Client: The target is ribonuclease VapC from Pyrodictiaceae: MIYVDTNVVVSYVNRRDPLHEAAERLVARLRSRGLVASQLVVLELFAVYSRVMKVNDIELEAIVEYSLATLGARVEQVECVKLFAEAQRYAHVLRLRTLDLLHVVSAYLLGAEGIATFDRDIVAKSTTIEETLGLRVYTSPQPSNRS

The starting design is this minibinder: NKLYDKAEKLFDEFDKVYDDDDDDDDDEKNKKLQKIAEEVLEILAKDPKFYFSPFFYEQIKSPKRSKPALNALRKAVRKRRKEEQ

A model of the two together, with the target as the first chain:
């Protein structure tokens, strides 16, 4: 199974996102292996959608559920005390910011074979993540930047 | 609540049309599905607790996305209905 980061979910669901087509290609490549998210992804989706849209609690719940269902990802619970303890254990090796670290360690604790993400910090650490945790990092080529 | 009952009937109608494999015209089926989905939002929006963003309207207009969007909405409405009992 492949753990899906929040940014992949948002880009997949939002057809106007600059990374939408990249997210469609990535998901098409990985979906048959089983997509999984954690409660951390659910929380981030609530936070993101609440900031970028005017929604009430009912629509917010619907959009978060829709996002995961459309992607075909199931939600698995990671025990929070264990998550924080394992994140502390690997922090010095991975050297990621807190949310990125929690996503990577969540994928590890769920027994995922990899993590799908567009996050440049996670992608830059892909060799270390694979060597330390046995997790592959799946991403798409990013669009060329313009100055 | 009468609005919830009307919405449930429309959810059932959507699923009946969606599951009908004998539909002769995919474009006509998709237009019918979009109309039912819009009616669900219009009925629920009569209750001021429901406010639907342009994003959600856009999902229900898409043939590929309308069913998962309505399924997610149905789950949220049913959860709210149970909490009000």
């Amino acid at each position: 199974m492949i753990y899906v980061d929040t940014n992949v979910v948002v880009s997949y669901v939002n057809r106007r996102d600059p990374l939408h087509e990249a997210a469609e290609r990535l998901v098409a490549r990985l979906r048959s292996r089983g997509l999984v998210a954690s409660q951390l992804v659910v929380l981030e989706l609530f936070a993101v959608y609440s900031r970028v849209m005017k929604v009430n609690d009912i629509e917010l719940e619907a959009i978060v559920e829709y996002s995961l269902a459309t992607l075909g990802a199931r939600v698995e619970q990671v025990e929070c005390v264990k998550l924080f303890a394992e994140a502390q254990r690997y922090a010095h090796v991975l050297r990621l910011r807190t949310l990125d670290l929690l996503h990577v360690v969540s994928a590890y604790l769920l027994g995922a074979e990899g993590i799908a993400t567009f996050d440049r910090d996670i992608v830059a650490k892909s060799t270390t993540i694979e060597e330390t945790l046995g997790l592959r990092v799946y991403t798409s080529p990013q669009p060329s930047n313009r100055s | 609540n009468k609005l919830y009952d009307k919405a449930e009937k429309l959810f059932d109608e959507f699923d009946k049309v969606y599951d009908d494999d004998d539909d002769d015209d995919d474009d006509e089926k998709n237009k019918k599905l979009q109309k039912i989905a819009e009616e669900v939002l219009e009925i629920l929006a009569k209750d001021p607790k429901f406010y639907f963003s342009p994003f959600f309207y856009e999902q229900i207009k898409s043939p590929k996305r309308s069913k998962p969007a309505l399924n997610a909405l149905r789950k949220a409405v049913r959860k709210r209905r149970k909490e009000e009992q």

Consultant: All structures and binding effects here are computed by a model rather than measured.

Client: The first step changes the binder's A to G at position 72 and L to F at position 73. Does that improve binding, or is it a liability?

Consultant: It's a predicted liability. Both sit in the binder's fourth helix, where A72 rests against the target's A62, E65 and Y66, and L73 only grazes the target's A62. The variant has no reliable pose, so its contacts are unknown. Glycine removes a methyl group and tends to loosen helices, but the bulky phenylalanine could also be responsible.

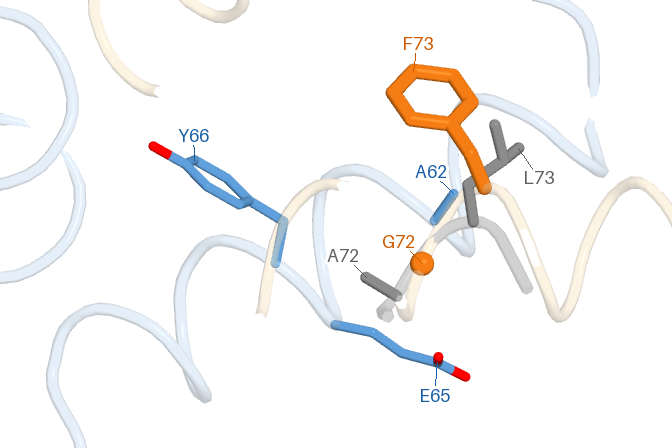
A to G at position 72 and L to F at position 73, near the target's A62, E65 and Y66, with old side chains gray, new ones orange and target residues blue. Here and below, any dashes link polar atoms that lie close in one sampled model; only those that persist from model to model count as bonds in the text.

Client: With E to Q at position 58 and A to L at position 69, would it bind less well than the working design?

Consultant: Yes, much less well in the prediction, and with no dependable pose. The binder's E58, in the third helix, forms a salt bridge with the target's R16, which neutral glutamine cannot reproduce. Its A69, in the fourth, lies against the target's Y66, where leucine may not fit.

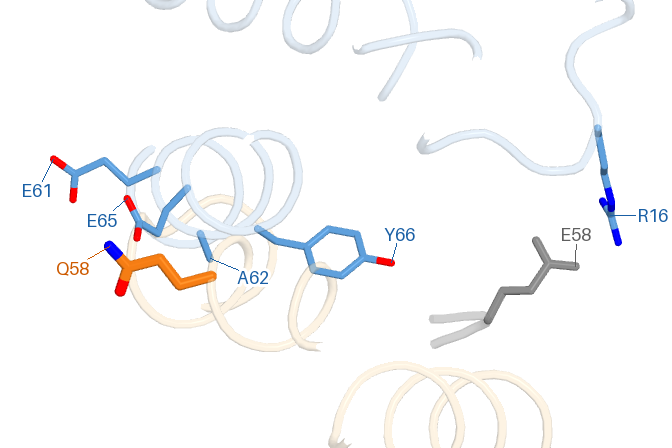
E to Q at position 58, overlaid on the earlier design's pose, with the target's R16, E61, A62, E65 and Y66.

Client: Can you tell me whether S to K at position 62 with R to H at position 65 improves or worsens binding?

Consultant: It worsens predicted binding, and the pose becomes uncertain. The binder's loop residue S62 only brushes the target's R15, so lysine could bring like charges together. Its R65, in the fourth helix, hydrogen-bonds to the backbone of the target's Y12 and V13 and lies against V13, R15 and Y66. Histidine probably lacks that reach.

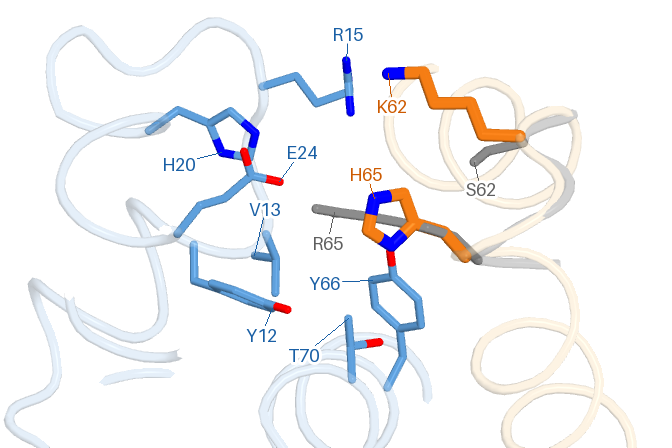
R to H at position 65 and S to K at position 62, with target residues including Y12, V13, R15 and Y66.

Client: Do F to N at position 56 and R to F at position 80 help, or are they a liability?

Consultant: Together they're a large predicted liability, leaving no trustworthy pose. The binder's F56, in the third helix, covers the target's A62 and I63, a nonpolar patch ill suited to asparagine. Its R80, in the fourth, pairs with the target's D57 and touches I58, and phenylalanine gives up that charge. Either loss could matter.

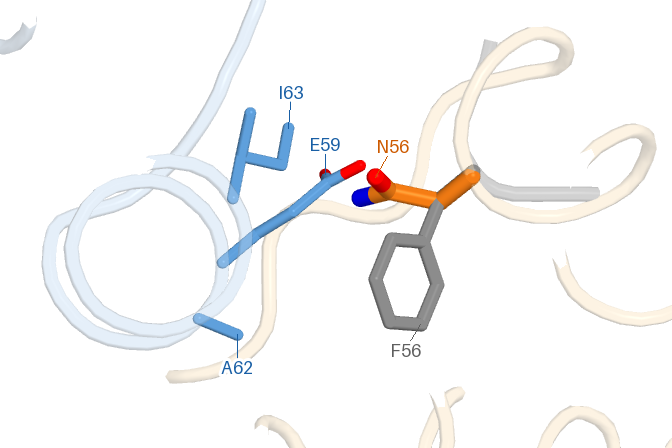
F to N at position 56, overlaid on the earlier design's pose, with the target's E59, A62 and I63.

Client: Would A to Y at position 72 bind less well than the working design?

Consultant: Yes, it's expected to bind far less well, and the model cannot place it with confidence. The binder's alanine fits against the target's helix at A62, E65 and Y66. I infer that there is too little room for a tyrosine ring.

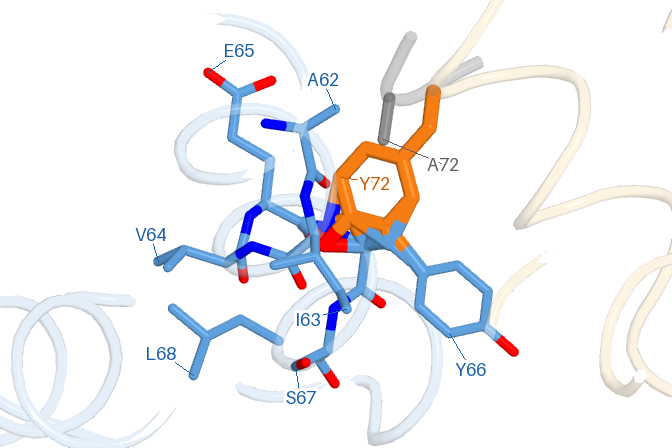
A to Y at position 72, beside the target's A62 through L68.

Client: Does A to I at position 69 improve or worsen binding?

Consultant: It sharply worsens predicted binding, with no reliable pose. The binder's alanine sits against the target's Y66. Isoleucine is more hydrophobic, but its branched bulk may hold the helices apart, which would also fit the earlier leucine variant.

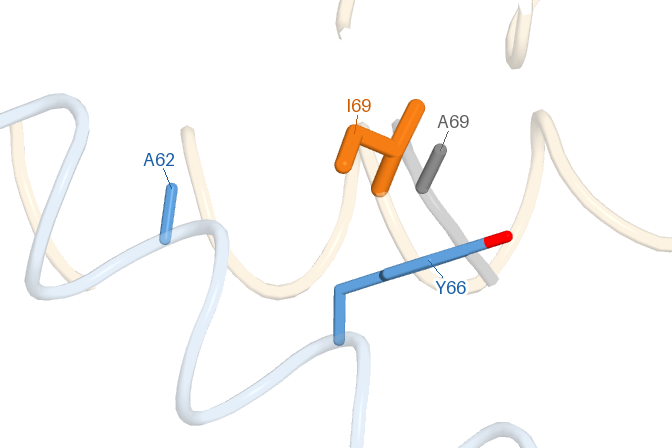
A to I at position 69, with the target's A62 and Y66.

Client: Is R to K at position 65 an improvement or a liability?

Consultant: A liability in the model, and the pose is in doubt. Lysine keeps the positive charge, so charge alone seems insufficient. Arginine's flat, branched tip can donate hydrogen bonds to the backbone of the target's Y12 and V13 together, an arrangement lysine probably cannot match.

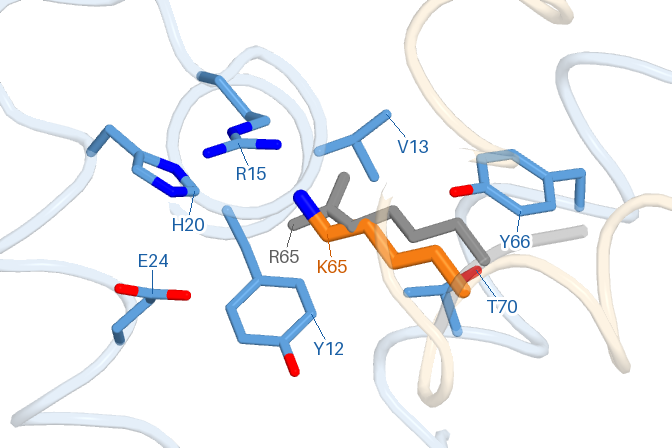
R to K at position 65, with target residues including Y12, V13, R15 and Y66.

Client: Take Q to I at position 59, R to Y at position 65 and K to Y at position 79. Would that bind less well?

Consultant: Yes, much less well by prediction, and no convincing pose emerges. The binder's Q59, in the third helix, touches and hydrogen-bonds to the target's Y66, while K79, in the fourth, forms a salt bridge with the target's E61. The new side chains can make neither bond, and R65 goes too, so the blame cannot be divided.

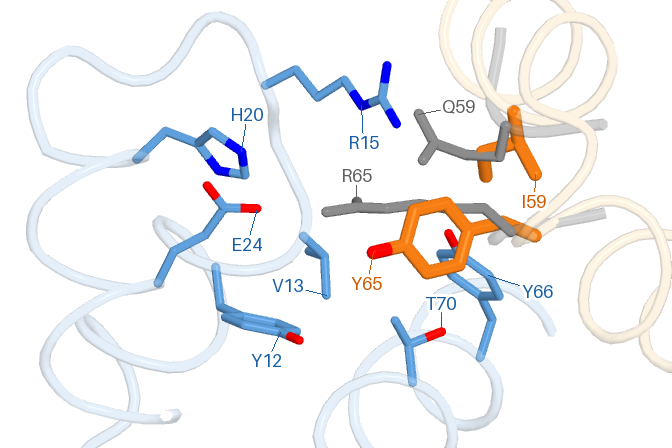
R to Y at position 65 and Q to I at position 59, with target residues including Y12, V13 and Y66.

Client: Can you tell me whether A to S at position 69 improves or worsens binding?

Consultant: It worsens computed binding, though less than isoleucine does, and the pose is again unsettled. Serine is small, but polar and less favorable in a helix. The spot against the target's Y66 appears to need something both small and nonpolar.

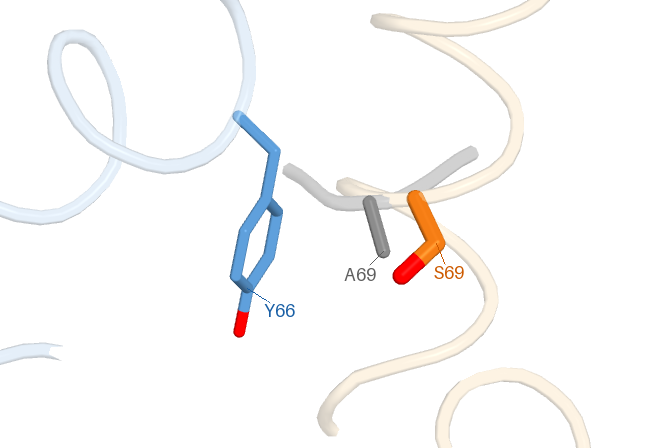
A to S at position 69, beside the target's Y66.

Client: Does Q to S at position 59 with A to V at position 69 improve binding, or is it a liability?

Consultant: It's a predicted liability, without a dependable pose. Both original residues contact the target's Y66. Serine may be too short to keep glutamine's hydrogen bond, and valine may crowd the ring, though their effects cannot be separated.

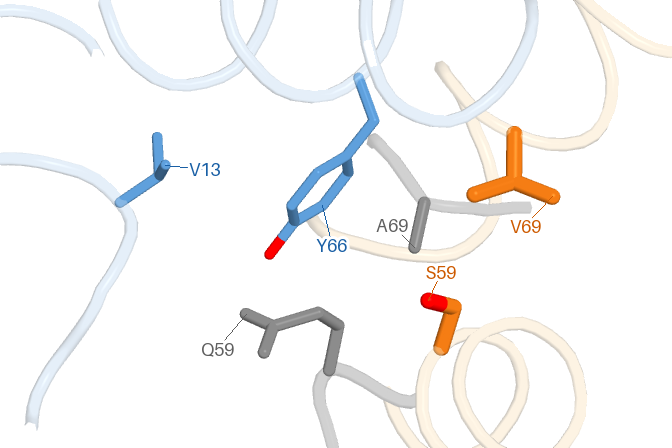
Q to S at position 59 and A to V at position 69, with the target's V13 and Y66.

Client: With Y to H at position 51 and S to I at position 66, would it bind less well than the working design?

Consultant: No, it's predicted to bind better, and this becomes the working design. The binder's loop residue Y51 leans on the target's K54, whereas histidine lightly touches K54, V55, N56 and E59. Position 66, in the fourth helix, makes no lasting contact either way.

Elsewhere, the binder's F56 reaches the target's Y66, Q59 bonds to the target's V13 backbone, and K64 pairs with the target's E24, while R65 and A72 lose some packing. The gain may come from this resettling, but neither substitution can take sole credit.

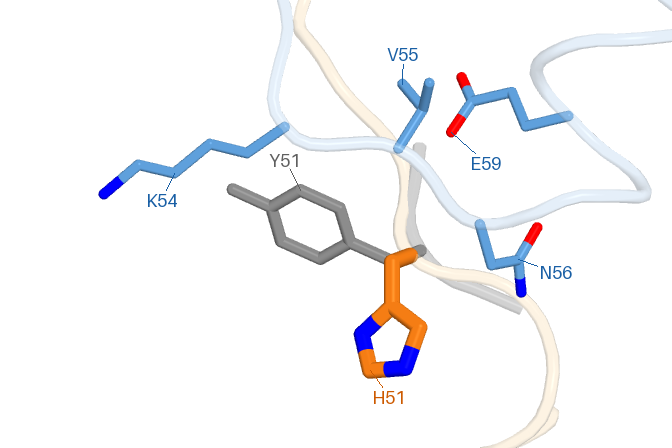
Y to H at position 51, with the target's K54, V55, N56 and E59.

Client: Do F to V at position 55, R to K at position 65 and R to L at position 80 improve or worsen binding?

Consultant: They greatly worsen predicted binding, and the pose is no longer reliable. The binder's F55, in the third helix, spans the target's V13, M53, I63 and Y66, probably too wide a patch for valine. The variant also replaces R65, which now pairs with the target's E24 besides its backbone bonds, and R80, the partner of the target's D57.

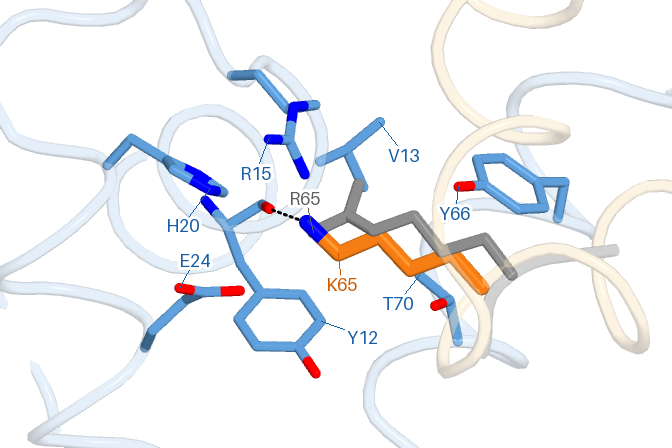
R to K at position 65, with target residues including Y12, V13, E24 and Y66.

Client: Is P to R at position 68 a help or a liability?

Consultant: A predicted liability. The proline, in the binder's fourth helix, rests on the target's Y66 and T70. Arginine keeps both and adds the target's A69, with some new packing elsewhere. But the binder's E58, Q59 and K64 lose their bonds to the target's R16, V13 and E24, respectively. The compact, rigid proline may help keep those partners aligned.

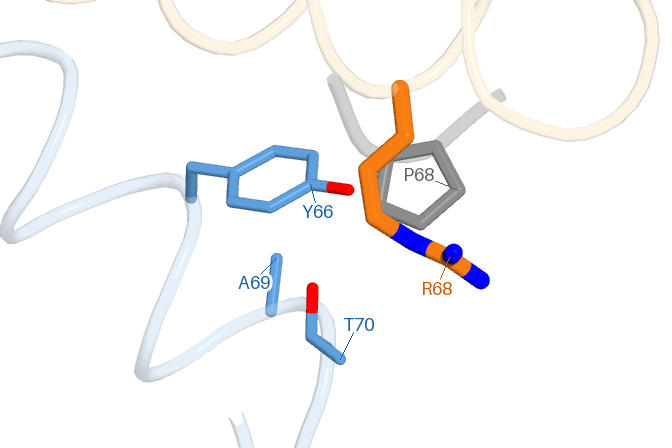
P to R at position 68, with the target's Y66, A69 and T70.

Client: Would K to S at position 64 bind less well than the working design?

Consultant: No, it's predicted to bind far better, and it's carried forward. The lysine, in the fourth helix, forms a salt bridge with the target's E24, while serine makes no lasting contact. The binder's H51 now hydrogen-bonds to the target's E59 through both backbone and side chain, and F50 also meets that glutamate. Meanwhile the binder's S53 loses its backbone bond there, and F56 and R80 lose some packing. Perhaps the binder seats better without the lysine, but the local contacts don't explain the gain.

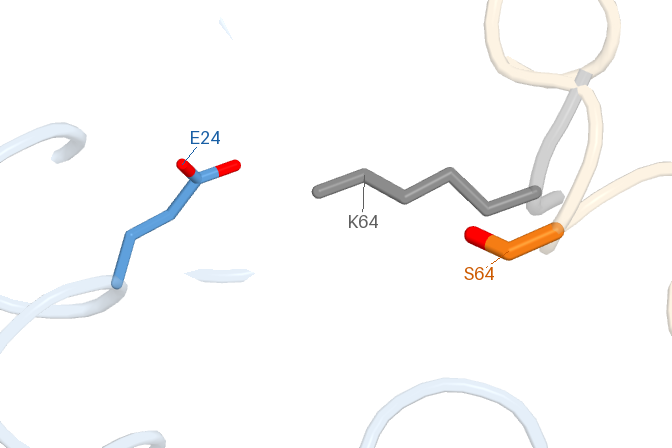
K to S at position 64, with the target's E24.

Client: Can you tell me whether K to R at position 49 with E to F at position 58 improves or worsens binding?

Consultant: It worsens modelled binding considerably. Loop position 49 bonds to the target's N56 through its backbone, which arginine preserves. The binder's E58 now only skims the target's R15 and R16, and phenylalanine settles against R15. Some packing is gained elsewhere, but the binder's F50 and H51 lose their hold on the target's E59, which may be the greater cost.

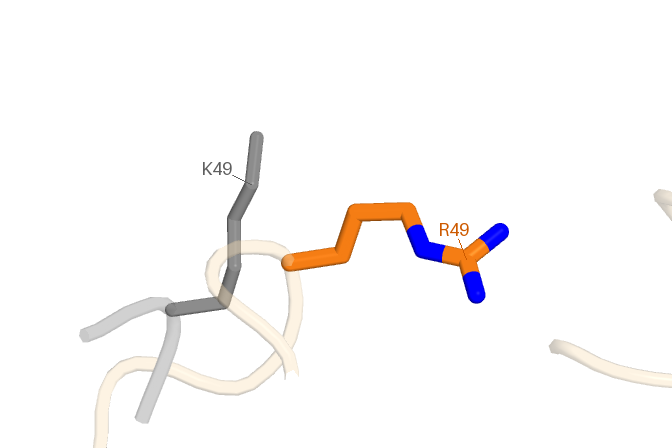
K to R at position 49, with no target residue close enough to show.

Client: Do A to L at position 37 and D to H at position 47 improve binding, or are they a liability?

Consultant: Neither; the prediction is about neutral, and the working design stays. These positions, in the second helix and a loop, have no stable target contact before or after. New hydrogen bonds appear from the binder's E58 and Q59 to the target's R15, and from R80 to the target's N56, without evident benefit.

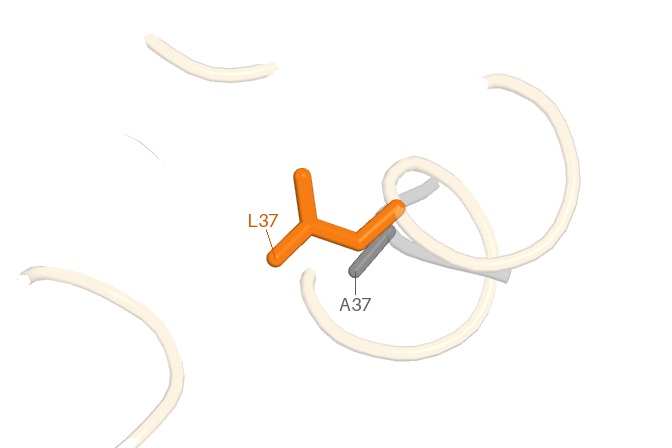
A to L at position 37, with no target residue close enough to show.

Client: With S to V at position 53, R to Q at position 80 and E to A at position 83, would it bind less well?

Consultant: No, it's expected to bind better, and all three join the working design. Position 53, in the third helix, has no steady contact as either residue. In the fourth, glutamine rests against the target's I58, which R80 now only grazes. The binder's E83 touches that isoleucine but also lies near the target's negative D57. Alanine gives up most of the contact and removes the like charge. Relieving that repulsion plausibly helps, although no substitution is isolated, and the binder's F50 loses its packing on the target's E59.

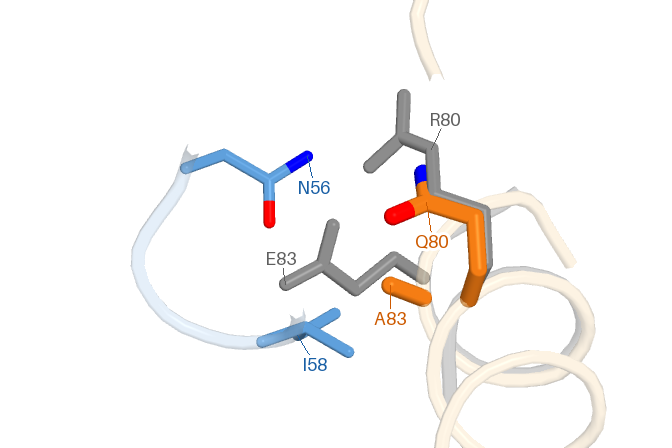
R to Q at position 80 and E to A at position 83, with the target's N56 and I58.

Client: Does E to M at position 58 improve or worsen binding?

Consultant: Neither; it looks neutral in the model and isn't kept. In the working design, the glutamate has a backbone hydrogen bond to the target's R15 and a salt bridge with R16. Methionine only brushes both, so those bonds appear dispensable here, perhaps because water competes for them.

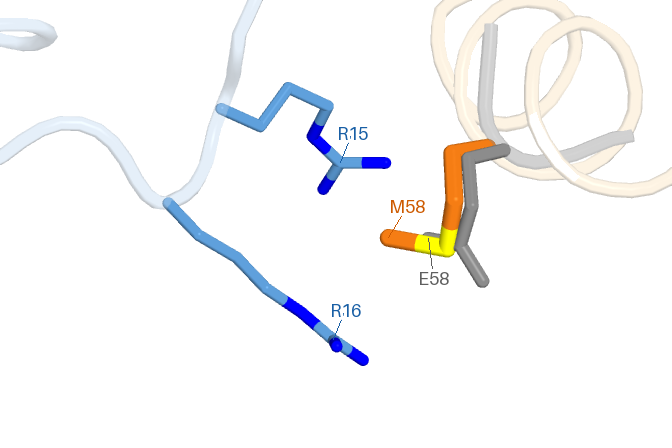
E to M at position 58, with the target's R15 and R16.

Client: Is F to E at position 50 with F to H at position 56 an improvement or a liability?

Consultant: A large predicted liability. The binder's loop residue F50 lightly touches the target's E59, so glutamate puts two negative charges together. Its F56 lies against the target's I63 and Y66, which the more polar histidine only skims. The binder's H51 also loses its side-chain bond to the target's E59, and A72 its contact with the target's A62. Repulsion and poorer packing may both contribute.

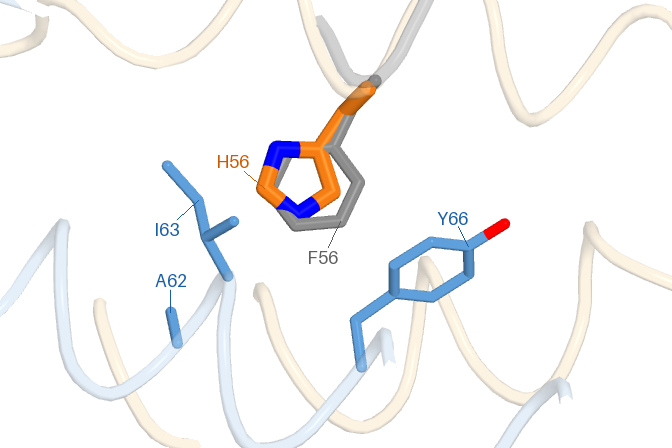
F to H at position 56, with the target's A62, I63 and Y66.

Client: Which design is best overall?

Consultant: The one with Y to H at position 51, S to V at 53, K to S at 64, S to I at 66, R to Q at 80 and E to A at 83. It has a confidently modelled interface and is predicted to bind far better than the start.

Its sequence is: NKLYDKAEKLFDEFDKVYDDDDDDDDDEKNKKLQKIAEEVLEILAKDPKFHFVPFFYEQIKSPSRIKPALNALRKAVRKQRKAEQ

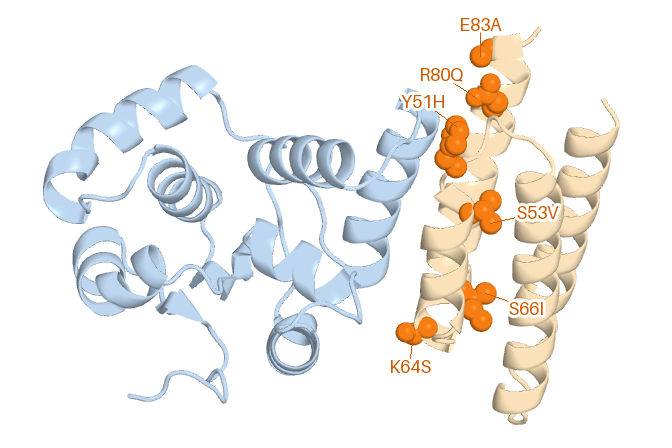
The final complex, with the target pale blue, the binder pale orange and side chains that differ from the start as orange spheres.

Client: What does this target want from a binder?

Consultant: The predictions favor a close fit around the target's Y66 and the nonpolar surface of V13, M53, A62 and I63. On the binder, that means phenylalanines at 52, 55 and 56, proline at 68 and alanines at 69 and 72. The evidence is most direct for the last three, since 55 and 56 change only alongside other positions and 52 never changes.

Around that core, they favor arginine at 65 for the target's Y12 and V13 backbone, glutamine at 59 for its V13 and Y66, and histidine at 51 for its E59. The binder's K75 and K79 complement the target's E65 and E61, and Q80 meets its I58. Serine is preferred to lysine at 64, and 58 tolerates methionine, so a salt bridge is not automatically an asset.

They argue against bulk at 69 or 72, a polar group at 69 and replacing R65, even with lysine. More tentatively, they disfavor smaller or polar side chains at 55 and 56, and acidic ones beside the target's D57 and E59.